The surface this binder covers is a mostly nonpolar patch on a BRCT domain-containing protein from Agaricomycetes, where the leucine-rich end of a helix lies beside a short strand and an arginine-bearing loop. The binder, an 86-residue minibinder, lays two helices across it. Every structure and every change in binding described here comes from computation, and none is measured.

Target sequence: MSSEKGKEKAHSPSSAQHLSLSSGAPQTHPCFAHDVDLTSAMQPQRRVPLVHGDTFVCTGGVDVPRLLRASRASLLDKASLLGANVLVDESWTCTIRQPKMRRDGTYRVQVRYNASASRSNTTPDPQRPVALDKAKSVPGLMTILQREEFNP

Starting binder: QEEEEEEGLSEDERELLEFRKRAFLNLMRNYERAVRKYKSGKMSEEEFKKALKEFKSLMRQFLAGASPEIIKFAAKELKKRLRKSQ

This is the structural model for those sequences.
Amino acid sequence: MSSEKGKEKAHSPSSAQHLSLSSGAPQTHPCFAHDVDLTSAMQPQRRVPLVHGDTFVCTGGVDVPRLLRASRASLLDKASLLGANVLVDESWTCTIRQPKMRRDGTYRVQVRYNASASRSNTTPDPQRPVALDKAKSVPGLMTILQREEFNP
Amino acid sequence: QEEEEEEGLSEDERELLEFRKRAFLNLMRNYERAVRKYKSGKMSEEEFKKALKEFKSLMRQFLAGASPEIIKFAAKELKKRLRKSQ
């Protein structure tokens, strides 16, 4: 009824719903603050930068902390292949897209999780993402339909 | 006395070199384990392709930050393993 008569809409690349989230600058969990293996001036040389990327297809909602936890766990598994047991200098990005033309309520979520693999003899890895206060979710009960790793 | 014969490397430099060498060797051991599982039928072709892709990605990331000494070490280890596979 309103003013949609005769007003054609150009195909808008931004018509899909889109959220872009970031942890910001790299962070190291405070539990490592007193760890001599990780705080020494020489320790930056004992770090191997790694990245892990996931694309999730979700319905019902998007529980971003849960997806971040899954991606971080996979990155820690990769670090273990190098003989590391902790992650430091952590950062992440999370992009949530929901194309307007999809009727099934499907979300495509892309997570990139960056960290440096390192080793501590005294402090166990907390197995928790950094900056969860910046992880904004889409309300609802999330169901993960698909998870696919991508090479960033 | 013998500590001072180590080719001019400080104790910290030697420790760093050993950490990087161990990381490379761990990565190689994990790859070789996947190959053995595939050849023995304990791993599907799809699983092996995923393991190979992961190995290539990790090796690339490892080498991007590697020193010339580590790159030389890695090349020597690869040549050694190619000769054994004959």

On the binder's first helix, E15, L16, F19 and R20 meet the target's Q45 to V48, with a salt bridge from E15 to target R46. Further along, A23, N26, L27 and N30 gather around target L81, L82 and G83. On the second helix, E54, L58, Q61 and F62 cover target V48, L50, V51, K78 and L81. Substitutions always refer to the binder, and each mutant is compared with the parent, the best design at that point.

Upon D12→E, L27→E and K53→Q, the complex is predicted to form far less readily, and the model finds no reliable placement for the binder. D12 and K53 only graze the target in the parent, whereas L27 rests on target L82 and shares a backbone hydrogen bond with target L81. A carboxylate against these leucines is the likeliest problem, though the substitutions are not tested separately. The parent stays.

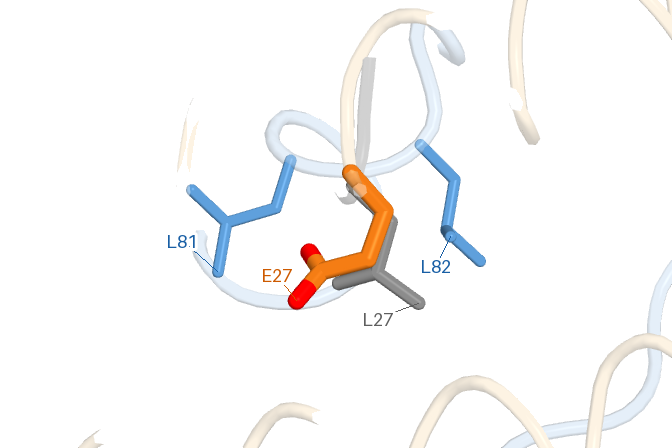
L27→E beside target L81 and L82, with the old side chain in gray, the new one in orange and target residues in blue. Here and below, any dashes link polar atoms that lie close in one sampled model; only those that persist from model to model count as bonds in the text.

Next is the L16→Q mutant. Predicted verdict: a greatly improved binder. On the first helix, leucine and glutamine both lie against target Q45 and R46, so the contacts do not explain the size of the gain. An amide may simply suit this polar loop better than a purely hydrocarbon side chain does. This mutant becomes the parent.

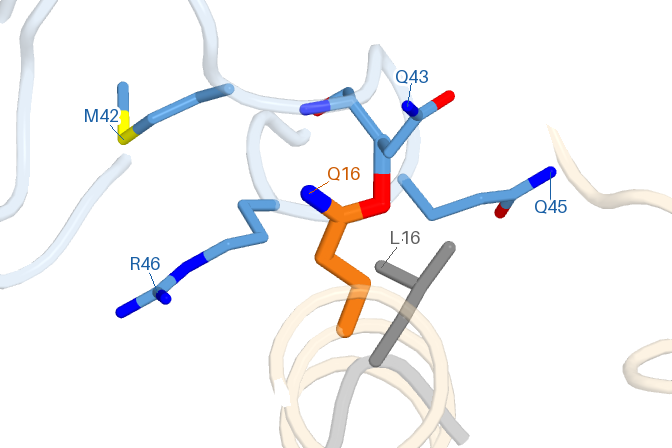
L16→Q with target M42, Q43, Q45 and R46.

The K53→R mutant is set against the parent, and its computed binding is equivalent. The lysine, on the second helix, only brushes target E149 and N151, and the arginine keeps no lasting contact. A positive charge near a glutamate does not guarantee a salt bridge. K53 is retained.

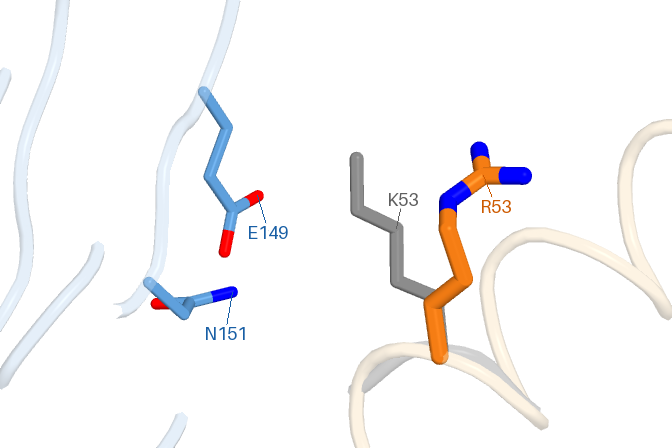
K53→R near target E149 and N151.

The modelled grip of the L58→W mutant loosens drastically, leaving no dependable bound structure. L58 points from the second helix into the middle of the patch, against target L50, K78 and L81. Tryptophan is also hydrophobic, but its rigid double ring probably needs more room than this site offers. The parent is unchanged.

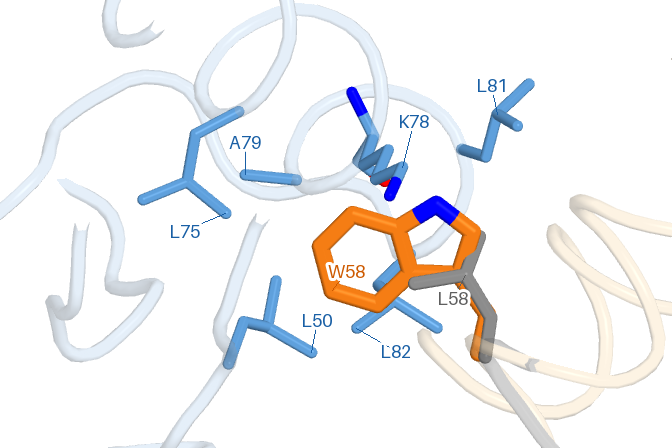
L58→W laid onto the parent's pose, among target L50, K78, L81 and L82.

With A23→S, the complex is predicted to form more readily. The alanine sits against target L82, while the serine only lightly touches target V48 and L82. The new contacts arise elsewhere on the first helix: N26 hydrogen-bonds to the backbone of target L82, and E15 settles against target R46, although binder R22 also approaches that like charge. A small shift in how the helix sits may account for the benefit. S23 is carried forward.

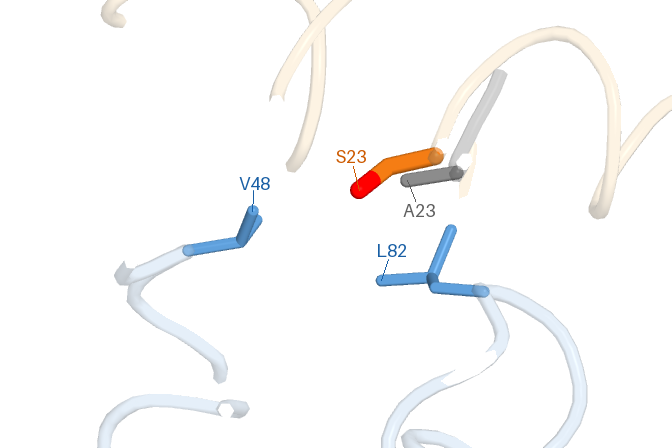
A23→S beside target V48 and L82.

The following mutant combines E11→Y, E15→D and L27→D. Computed verdict: a severely impaired binder, with no convincing position on the target. E11 has no regular partner in the parent. Aspartate at 15 keeps the charge but has less reach toward target R46, and aspartate at 27 replaces the leucine lying on target L82. An acid at 27 is common to this mutant and the first, which casts suspicion on it without isolating it. All three are dropped.

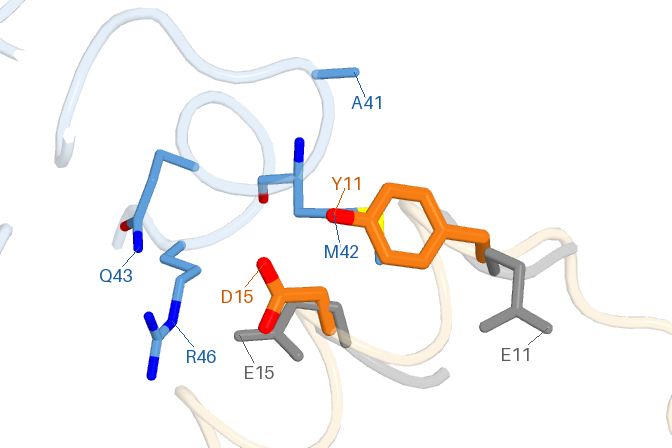
E15→D and E11→Y laid onto the parent's pose, near target A41, M42, Q43 and R46.

The mutant with F19→Q, R20→W and L58→Y is compared with the parent, and its predicted binding is far worse, with no credible complex. In the parent, F19 spreads over target R46, R47, V48 and S118, R20 leans on target V48, and L58 fills the site by target L50, K78 and L81. The mutant removes one ring and adds two bulky ones. Tyrosine may crowd position 58 as tryptophan seems to, but any of the three could contribute. The parent stands.

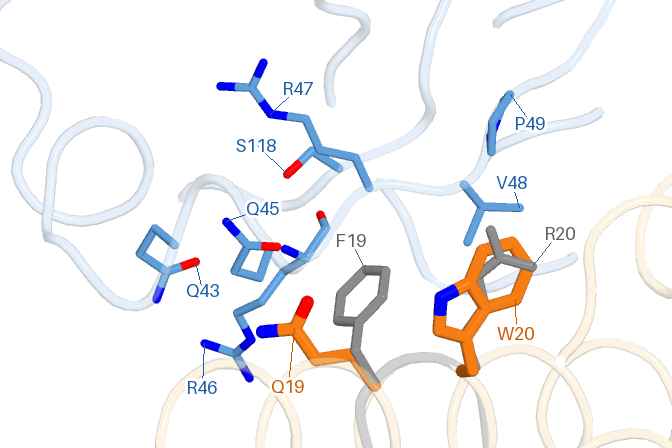
F19→Q and R20→W laid onto the parent's pose, along target Q45 to P49 and S118.

The predicted grip of the M28→A mutant neither tightens nor loosens. Although it follows L27 on the first helix, neither methionine nor alanine here stays in contact with the target. Adjacent side chains on a helix point about a hundred degrees apart, so neighbours can have very different roles. M28 remains.

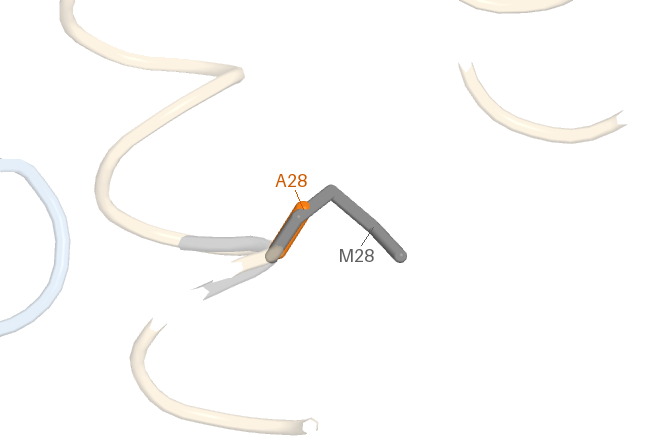
M28→A, with no target residue close enough to be drawn.

Upon F19→E, N26→I and Q61→L, the modelled complex forms far less readily and has no trustworthy arrangement. Glutamate could in principle pair with the target's arginines, but it lacks the flat face that F19 presents to them. In the parent, N26 hydrogen-bonds to the backbone of target L82 and Q61 to that of target V51, and the isoleucine and leucine side chains can make no such bonds. Each loss is a plausible cause, and none is singled out. The mutant is set aside.

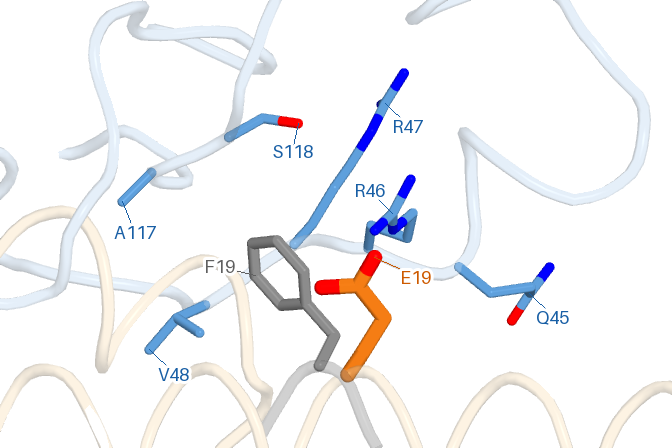
F19→E laid onto the parent's pose, near target Q45 to V48, A117 and S118.

Next comes the E15→T mutant. Predicted verdict: an equivalent binder. Threonine gives up the salt bridge with target R46 but still lies against that residue and also touches target M42, while binder R22 is no longer close to the arginine. Either the salt bridge is worth little at this edge of the interface, or the other changes offset its loss. The parent keeps E15.

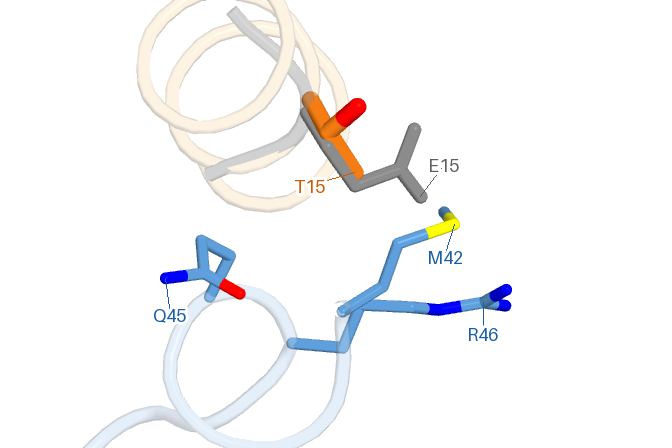
E15→T with target M42, Q45 and R46.

The Q61→E mutant is weighed against the parent, and its computed binding is worse. Glutamate keeps the contact with target L50 and the hydrogen bond to the V51 backbone, and adds a salt bridge with target K78. Binder L58 and F62 gain contacts with target L82 and V48 respectively, while E15 and R22 part from target R46. These changes do not clearly explain the decline, since E15→T tolerates losing the R46 salt bridge. One possibility is that stripping water from a carboxylate beside target L50 costs more than the new ion pair returns. Q61 stays.

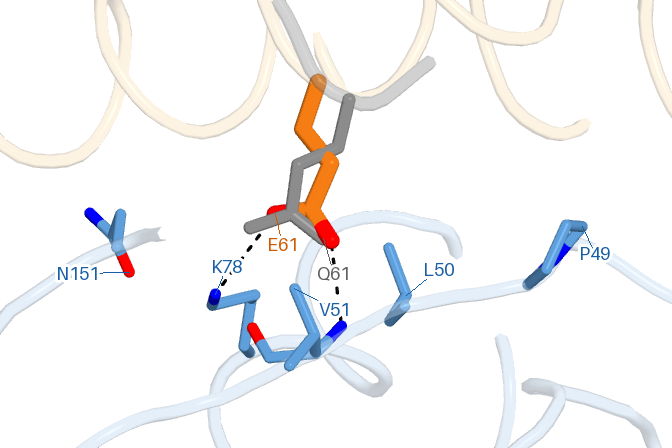
Q61→E among target P49, L50, V51, K78 and N151.

The modelled grip of the R20→L mutant is about the same as the parent's. Arginine rests on target V48, whereas leucine only skims target R47 and V48. Meanwhile binder F62 comes to lie on that valine, and binder R22 is no longer near target R46. A positive charge at 20 therefore appears dispensable. The substitution is not adopted.

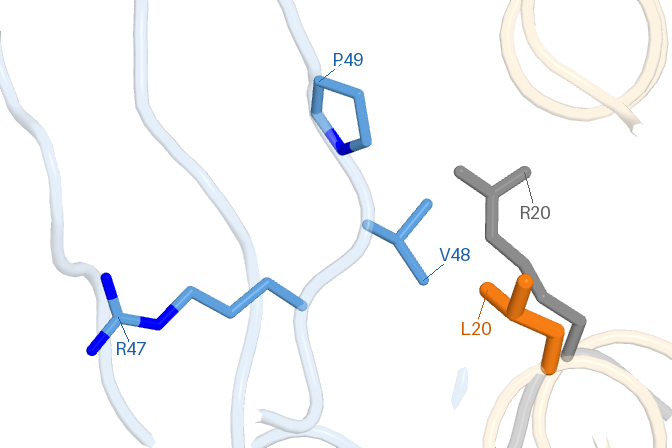
R20→L beside target R47, V48 and P49.

With Q16→N, R20→K and L58→V, the complex is predicted to form more readily. Asparagine touches target Q45 more lightly than glutamine does, and lysine keeps the contact with target V48. Valine trades target L50 for L82 while staying on K78 and L81. Around them, binder L27 gains contact with target L81, S57 hydrogen-bonds to target K78 and F62 meets target V48, while E54 leaves target L81. A smaller residue at 58 may let the helices seat more closely, which would fit the results with large rings there, but the credit belongs to the set. All three pass into the new parent.

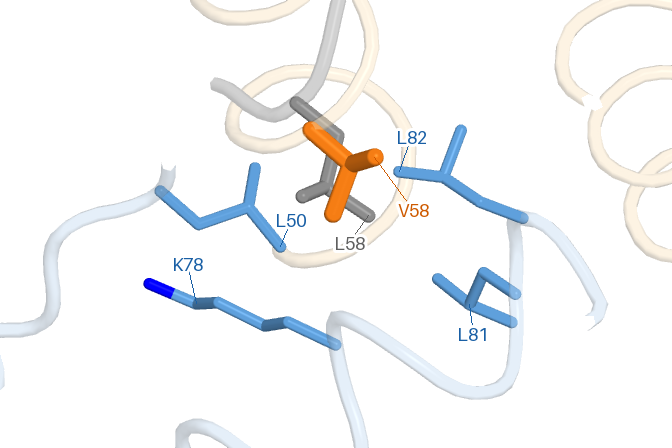
L58→V among target L50, K78, L81 and L82.

The next mutant carries A64→G. Computed verdict: an equivalent binder. Neither residue at this position on the second helix has a steady partner on the target. Glycine generally makes a helix less stable, but no such cost shows in the predicted binding. A64 is kept.

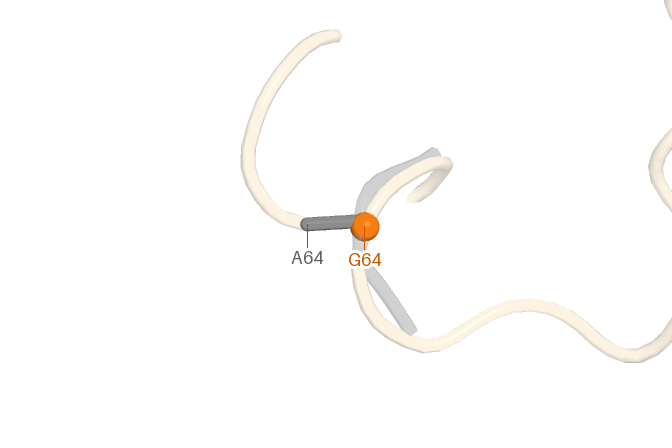
A64→G, with no target residue near enough to show.

The R29→K mutant is compared with the parent, and its predicted binding is unchanged. The substitution preserves the positive charge on the first helix, and neither side chain holds a contact with the target, so there is little to gain or lose. The parent retains R29.

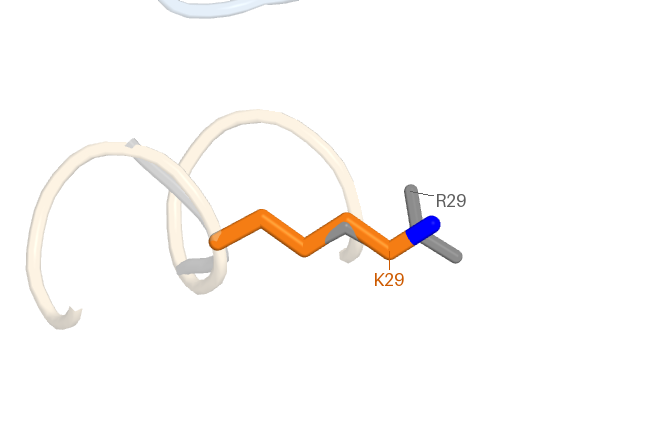
R29→K, with no target residue within drawing range.

The computed grip of the S57→D mutant neither tightens nor loosens. On the second helix, the serine's hydrogen bond to target K78 becomes a salt bridge, and binder E54 regains contact with target L81. However, the aspartate also lies near the negative charge of target E149, so attraction and repulsion may cancel. S57 stays.

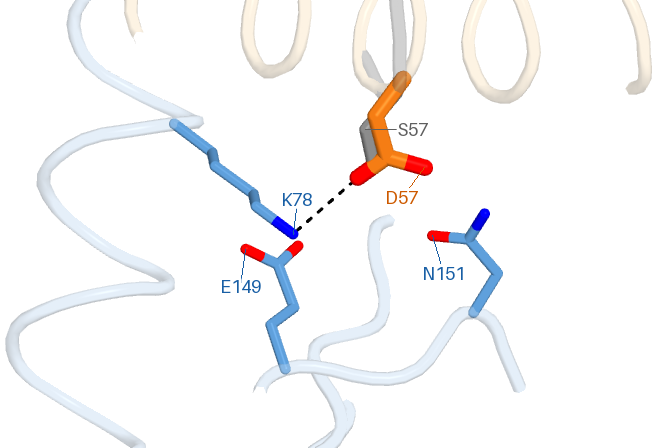
S57→D with target K78, E149 and N151.

The best design overall differs from the start by L16→N, R20→K, A23→S and L58→V. It is predicted to bind far better than the starting binder, and its interface is modelled with confidence.

Final binder: QEEEEEEGLSEDERENLEFKKRSFLNLMRNYERAVRKYKSGKMSEEEFKKALKEFKSVMRQFLAGASPEIIKFAAKELKKRLRKSQ

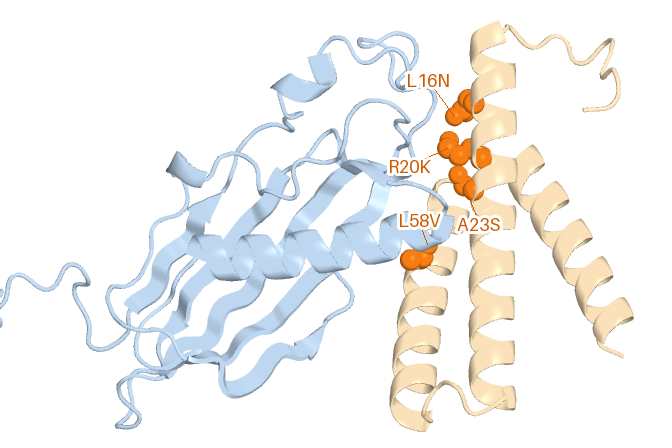
The whole final complex, with the target in pale blue, the binder in pale orange and the side chains that differ from the start as orange spheres.

For this target, the predictions favor compact nonpolar side chains over its L81 and L82: leucine at binder position 27 and valine or leucine at 58. Phenylalanines at 19 and 62 cover target R46 and V48 respectively. Around this core, the neutral amides of binder N26, N30 and Q61 hydrogen-bond to the target's backbone at L82, L81 and V51. Serine is favored over alanine at 23, and a polar amide over leucine at 16, beside the target's loop. Positions 15, 20 and 57 allow some choice, and the single substitutions at 28, 29, 53 and 64 make little difference.

The predictions argue against tryptophan at 58 and glutamate at 61. Acids at 27, tyrosine at 58 and polar replacements for F19 are also suspect, though they appear only alongside other substitutions. Neither added salt bridge to target K78 improves predicted binding, so a close fit on the leucine patch, bordered by neutral hydrogen bonds, looks more promising than extra charge.